A surface that mixes greasy side chains with long, charged ones sets a binder a chemical problem: it must cover the nonpolar parts without stranding polar groups away from water. The site considered here, built from helices and strands, is such a surface. It belongs to a RelE/StbE family mRNA interferase toxin of a type II toxin-antitoxin system from Bdellovibrionales, and the binder is a nanobody. All structures and binding effects below are computed, and none is measured.

Target sequence: MTQIRNTKKCKKRFKKDIERGLFSREDLIVLKLWAKEMEEFGPKYIEDSYEWRDHALERQWQGYRASCFSTSGRIIYKIIDEKTVEICEVERITPDHDYKK

Starting nanobody: QVQLVESGGGLVQAGGSLTLSCVASGRTFSILAMGWFRQAPGKEREFVAAIIIILDSTNYADSVKGRFTISRDDAKNTVYLQMNSLKPEETAVYYCAASDGVDGPTSPEGYGYWGQGTQVTVSS

Computed backbone of the complex, before any changes:
Amino acid sequence: MTQIRNTKKCKKRFKKDIERGLFSREDLIVLKLWAKEMEEFGPKYIEDSYEWRDHALERQWQGYRASCFSTSGRIIYKIIDEKTVEICEVERITPDHDYKK
Amino acid sequence: QVQLVESGGGLVQAGGSLTLSCVASGRTFSILAMGWFRQAPGKEREFVAAIIIILDSTNYADSVKGRFTISRDDAKNTVYLQMNSLKPEETAVYYCAASDGVDGPTSPEGYGYWGQGTQVTVSS
């Protein structure tokens, strides 16, 4: 029902962060679960799940949401309605809280 | 407790194309990377291509960039290697590999699960 789409910037940063060893194995398994749940059940399900600690962002990130895949790790995305398809556009996957800079 | 089965190998003329498939079964949710390696007679196993399951991040050996494409079908737990413009020196046994980590995706040591291999022969 929901399609996940990743920005070019997100893909580049994620590949670089993996090469630098910034994600644990557990982080990556949890990210796989997040993607599966988003695709199968959609953003409302993610928002309502206590385990994701999903929340709206403010200021320069207005219109985006973050889900927590670890104590410090965040996946930052926005939802785009395209006629018959809901798009989850992932803007950033950060292994720590530094996305606010 | 992951099993990998390759298929799609065979004989092809130089310049031709082949698609290899690798089906994973067992406890596949823990798999974070899959790759293709090849081994010609008398040579060490060498890296060909890898895909990291999250965001389908790919890595290719320089010798195959632009000619080979790794992809996956999540629903089938299958990884593909599309090989175009094949050269005789690419004759080898091609192995599928899988890892429950993402460090060292171009190194055989980074992979804990291996298939039996499929022979690819490229004739002149």

Residues are numbered sequentially along each chain, without an antibody numbering scheme. Each variant is built on the best design so far and compared with it.

F29Q, in the binder's CDR1, leaves predicted affinity about the same. The phenylalanine lies against target I29, K32 and L33 and has a backbone hydrogen bond with K32. Glutamine keeps only that bond, which suggests that the ring's packing adds little. The change is not adopted.

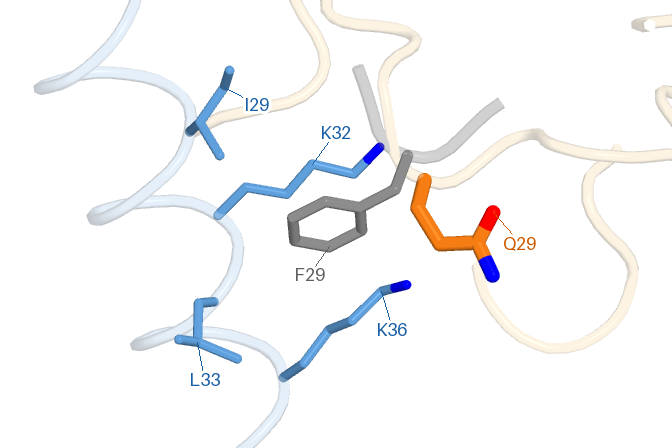
F29Q beside target I29, K32, L33 and K36, with the old side chain in gray, the new one in orange and target residues in blue. In every panel, a dashed line is a polar contact in that particular model; a bond that most other predictions lack is treated as absent in the text.

L55E, in CDR2, is predicted to weaken binding. Leucine sits against target N6, F14 and I93, where helix and strands meet. Glutamate cannot be placed reliably, so its contacts are unknown, but a carboxylate would probably pay dearly for leaving water in this largely nonpolar spot. Leucine stays.

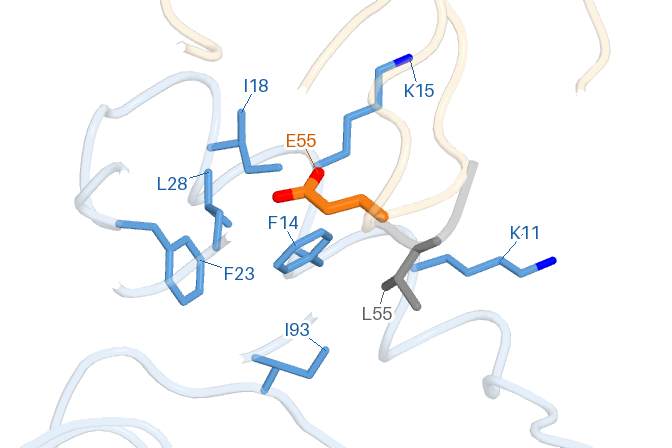
L55E laid onto the earlier design's pose, with target K11, F14, K15, I18, F23, L28 and I93.

With F29I, the calculation shows no real preference. Isoleucine retains the backbone bond and the packing against target K32 and L33, but loses target I29. Aromatic, polar and branched side chains thus fare alike here, and phenylalanine remains.

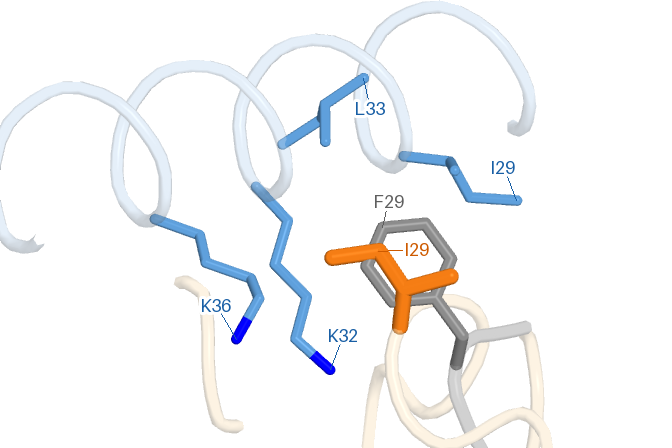
F29I with target I29, K32, L33 and K36.

Predicted affinity falls with D100I, in CDR3. Aspartate rests against target R25, forming a salt bridge and a backbone hydrogen bond with it. The isoleucine variant yields no dependable pose. A purely nonpolar group may be a poor neighbor for the charged arginine, and the change is dropped.

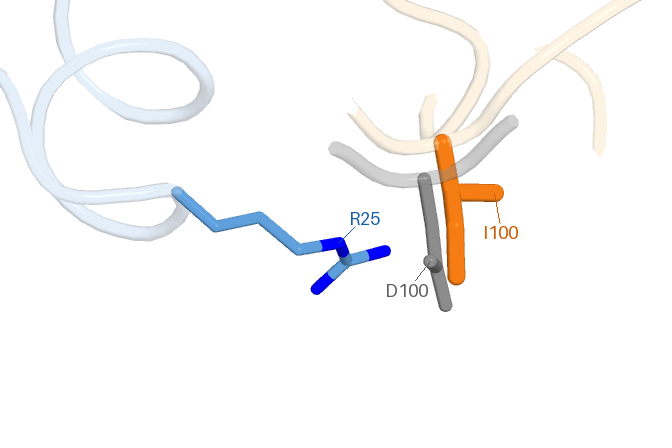
D100I with target R25.

L32Y, in CDR1, is disfavored by the calculation. The binder's leucine fits against target L28 and I29, aliphatic surface against aliphatic surface. Tyrosine's placement is uncertain, though its larger, rigid ring plausibly lacks room against this helix. Leucine is retained.

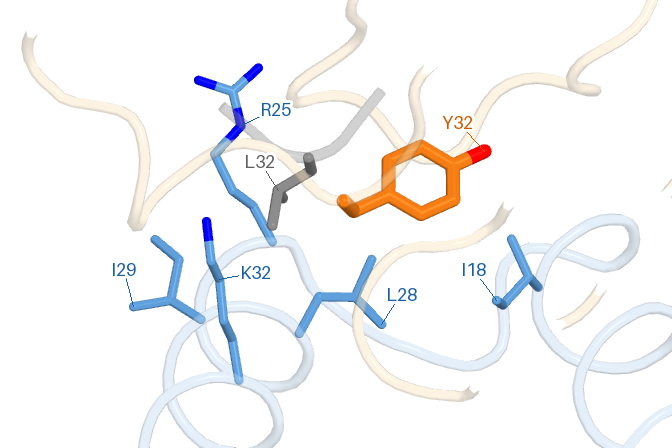
L32Y with target I18, R25, L28, I29 and K32.

S57I, in CDR2, is predicted to strengthen binding. Serine only grazes target K15, whereas isoleucine lies against K11, F14 and K15. Lysine carries its charge at the end of a hydrocarbon chain, so the two lysine stems and the phenylalanine probably offer a nonpolar shelf that serine is too small to use. This variant becomes the best design so far.

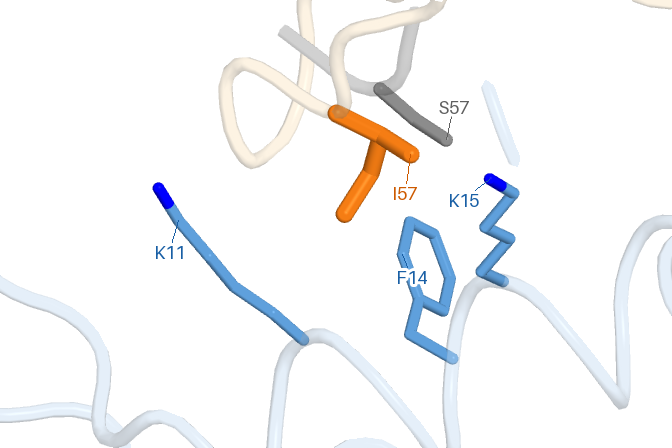
S57I with target K11, F14 and K15.

L55E, now on the background containing I57, lowers predicted affinity sharply. Leucine's contacts with target N6, F14 and I93 again give way to an unreliable pose. Nearby target lysines evidently do not make this a good home for an acid, and the variant is discarded.

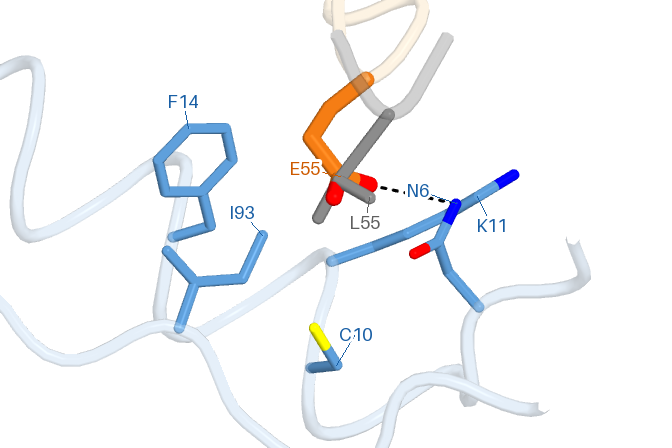
L55E with target N6, C10, K11, F14 and I93.

The calculation favors L55F. Phenylalanine keeps leucine's contacts with target N6, F14 and I93, reaches the strand residues I4 and I75, and gains a backbone hydrogen bond with K11. The larger ring appears to fill a hydrophobic pocket more completely. Elsewhere, binder T28 loses its backbone bond with target K32, and binder F29 its contact with target I29. Even so, F55 joins I57 in the best design so far.

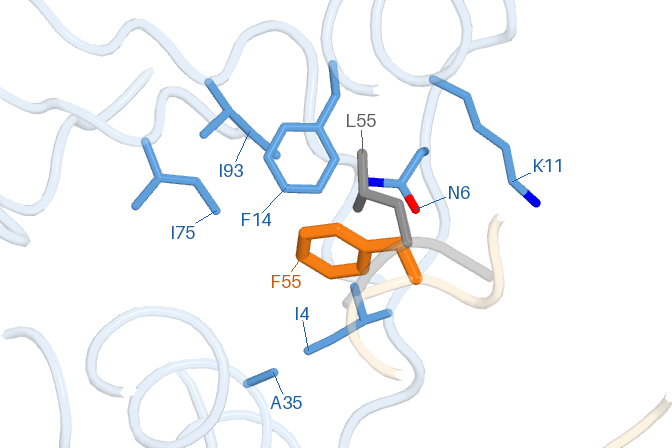
L55F with target I4, N6, K11, F14, A35, I75 and I93.

D100T makes little difference to predicted binding. Threonine gives up the salt bridge and packing with target R25 but preserves the backbone hydrogen bond. Read alongside D100I, this suggests that a small polar residue suffices and that charge is optional. Aspartate is left in place.

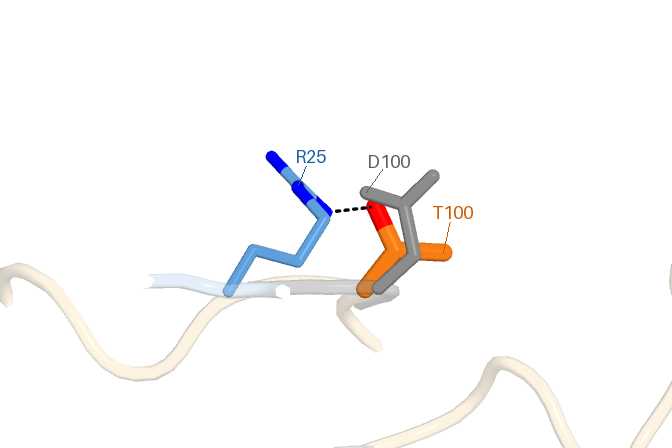
D100T with target R25.

F55Y is strongly disfavored by the calculation. Tyrosine still contacts target N6, F14 and I93 and keeps the backbone bond with K11, but it loses I4 and I75, while binder I57 loses its packing against K11. The only chemical difference is a hydroxyl, which probably keeps the ring from settling into the nonpolar end of the pocket. Phenylalanine stays.

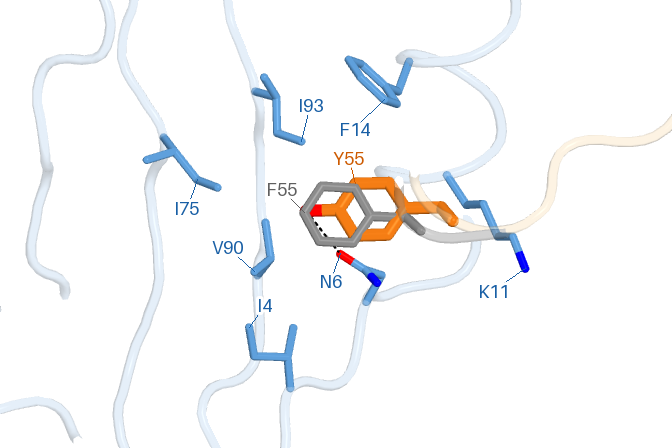
F55Y with target I4, N6, K11, F14, I75, V90 and I93.

L32W is predicted to weaken binding. Tryptophan trades target L28 and I29 for K32, and the binder's pose shifts. Binder F29 and I31 lose their backbone bonds with K32, and binder I52 leaves target I18. New backbone bonds, from binder F29 to target K36 and binder S30 to K32, and a contact between binder I54 and target A35 apparently fail to compensate. As with tyrosine, excess bulk is the likely cause, and the change is rejected.

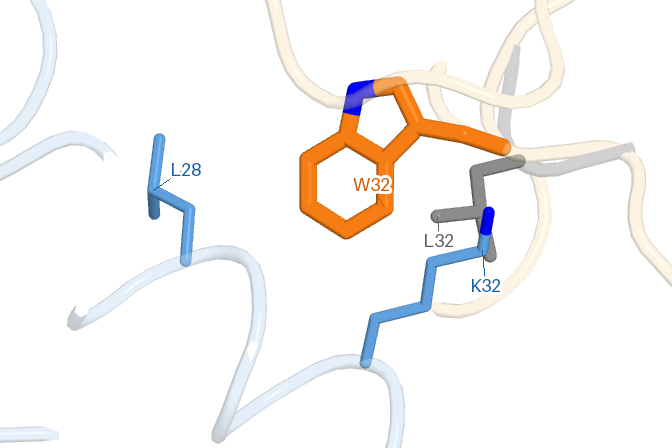
L32W with target L28 and K32, the old binder laid onto the new pose.

Predicted affinity drops steeply with I31Y, in CDR1. Both isoleucine and tyrosine make a backbone hydrogen bond with target K32, so the contacts do not explain the loss. Isoleucine is kept.

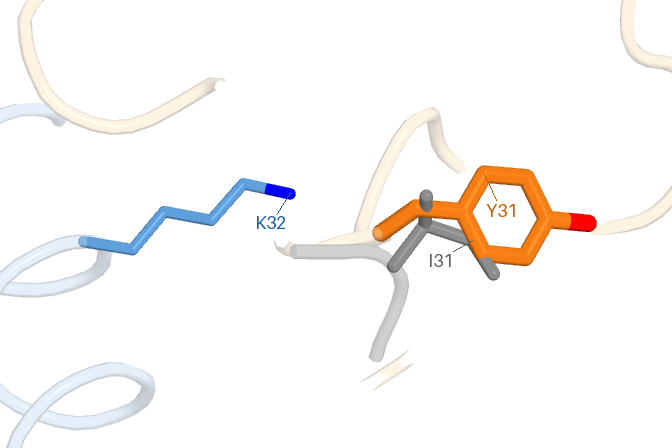
I31Y with target K32.

F55T is predicted to weaken binding greatly. Threonine touches target N6 and F14 but loses I4, I75, I93 and the backbone bond with K11. Binder I52 also parts from target I18, and binder I54 exchanges target K32 for L31, although binder T28 regains its backbone bond with K32. A short, polar side chain presumably leaves much of the pocket empty, and F55 is retained.

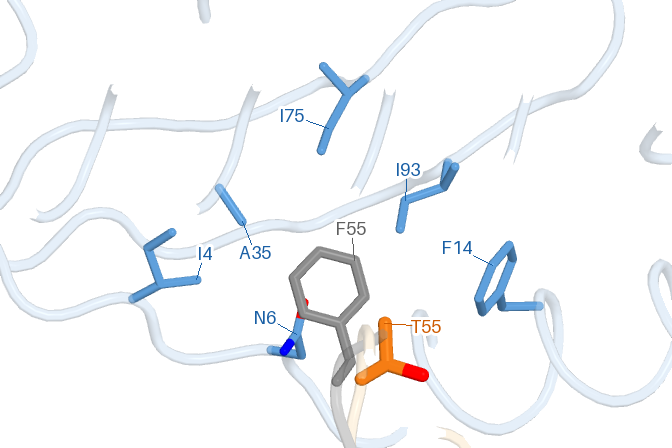
F55T with target I4, N6, F14, A35, I75 and I93.

S30Q, in CDR1, is essentially neutral in the calculation. Serine and glutamine both merely brush target R25 and I29, so the extra length finds no new partner. Binder I54 loses contact with target L28 and K32 without evident cost. Serine remains.

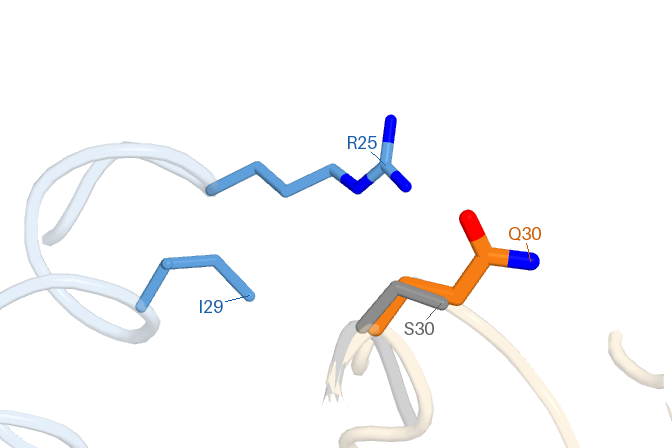
S30Q with target R25 and I29.

Predicted affinity rises with I53T, in CDR2. Isoleucine simply leans against target K32, whereas threonine forms a hydrogen bond with it. Threonine keeps the branched shape and adds a hydroxyl, which probably suits the lysine's polar end better than hydrocarbon does. T53 is carried forward with F55 and I57.

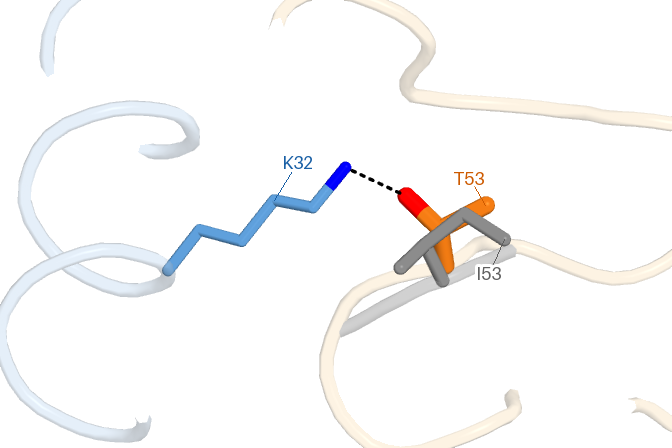
I53T with target K32.

D100T, repeated on this background, again leaves predicted affinity about level. Aspartate's salt bridge with target R25 is replaced by a backbone hydrogen bond with the same residue. The salt bridge may be worth little because it competes with water. Aspartate stays.

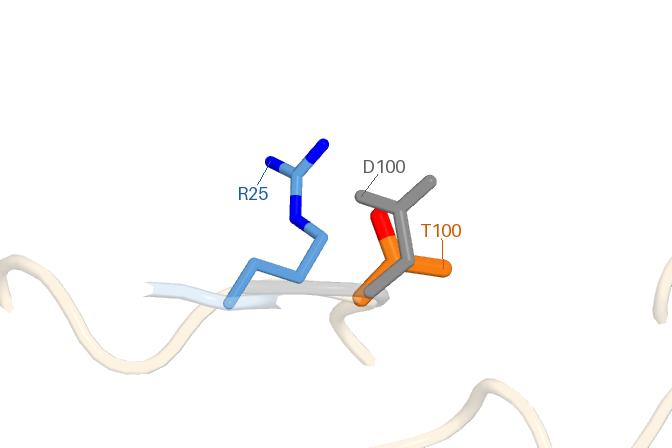
D100T with target R25, in the design carrying T53.

The best design overall is I53T/L55F/S57I, with all of its changes in CDR2. Its modelled interface is confident, and it is predicted to bind far more strongly than the starting nanobody.

Final nanobody: QVQLVESGGGLVQAGGSLTLSCVASGRTFSILAMGWFRQAPGKEREFVAAIITIFDITNYADSVKGRFTISRDDAKNTVYLQMNSLKPEETAVYYCAASDGVDGPTSPEGYGYWGQGTQVTVSS

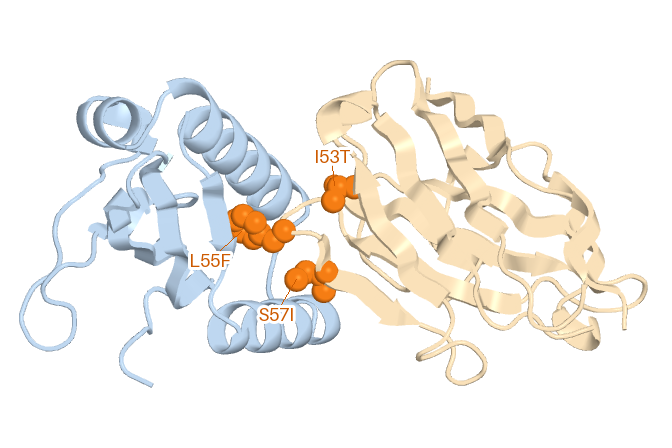
The whole final complex, with the target in pale blue, the binder in pale orange and the side chains that differ from the start as orange spheres.

The predictions favor a binder that fills this target's hydrophobic pocket with CDR2. Position 55 is best served by phenylalanine, which in the final model contacts target I4, N6, F14, A35, I75 and I93. Leucine does less well there, and glutamate, threonine and tyrosine are to be avoided. Position 57 prefers isoleucine to serine against target K11, F14 and K15, while position 53 prefers threonine, able to hydrogen bond with target K32, to isoleucine. Binder I52, I54 and V102 add nonpolar contacts across target F14, I18 and L28, and binder T58 has a backbone bond with target K15, though none of these positions is varied.

In CDR1, the calculations favor leucine over large aromatics at binder position 32, facing target L28 and I29, and isoleucine over tyrosine at position 31. Binder positions 29 and 30 tolerate the changes tried. In CDR3, position 100 is predicted to do best with a small polar side chain beside target R25, either aspartate or threonine, and isoleucine is to be avoided.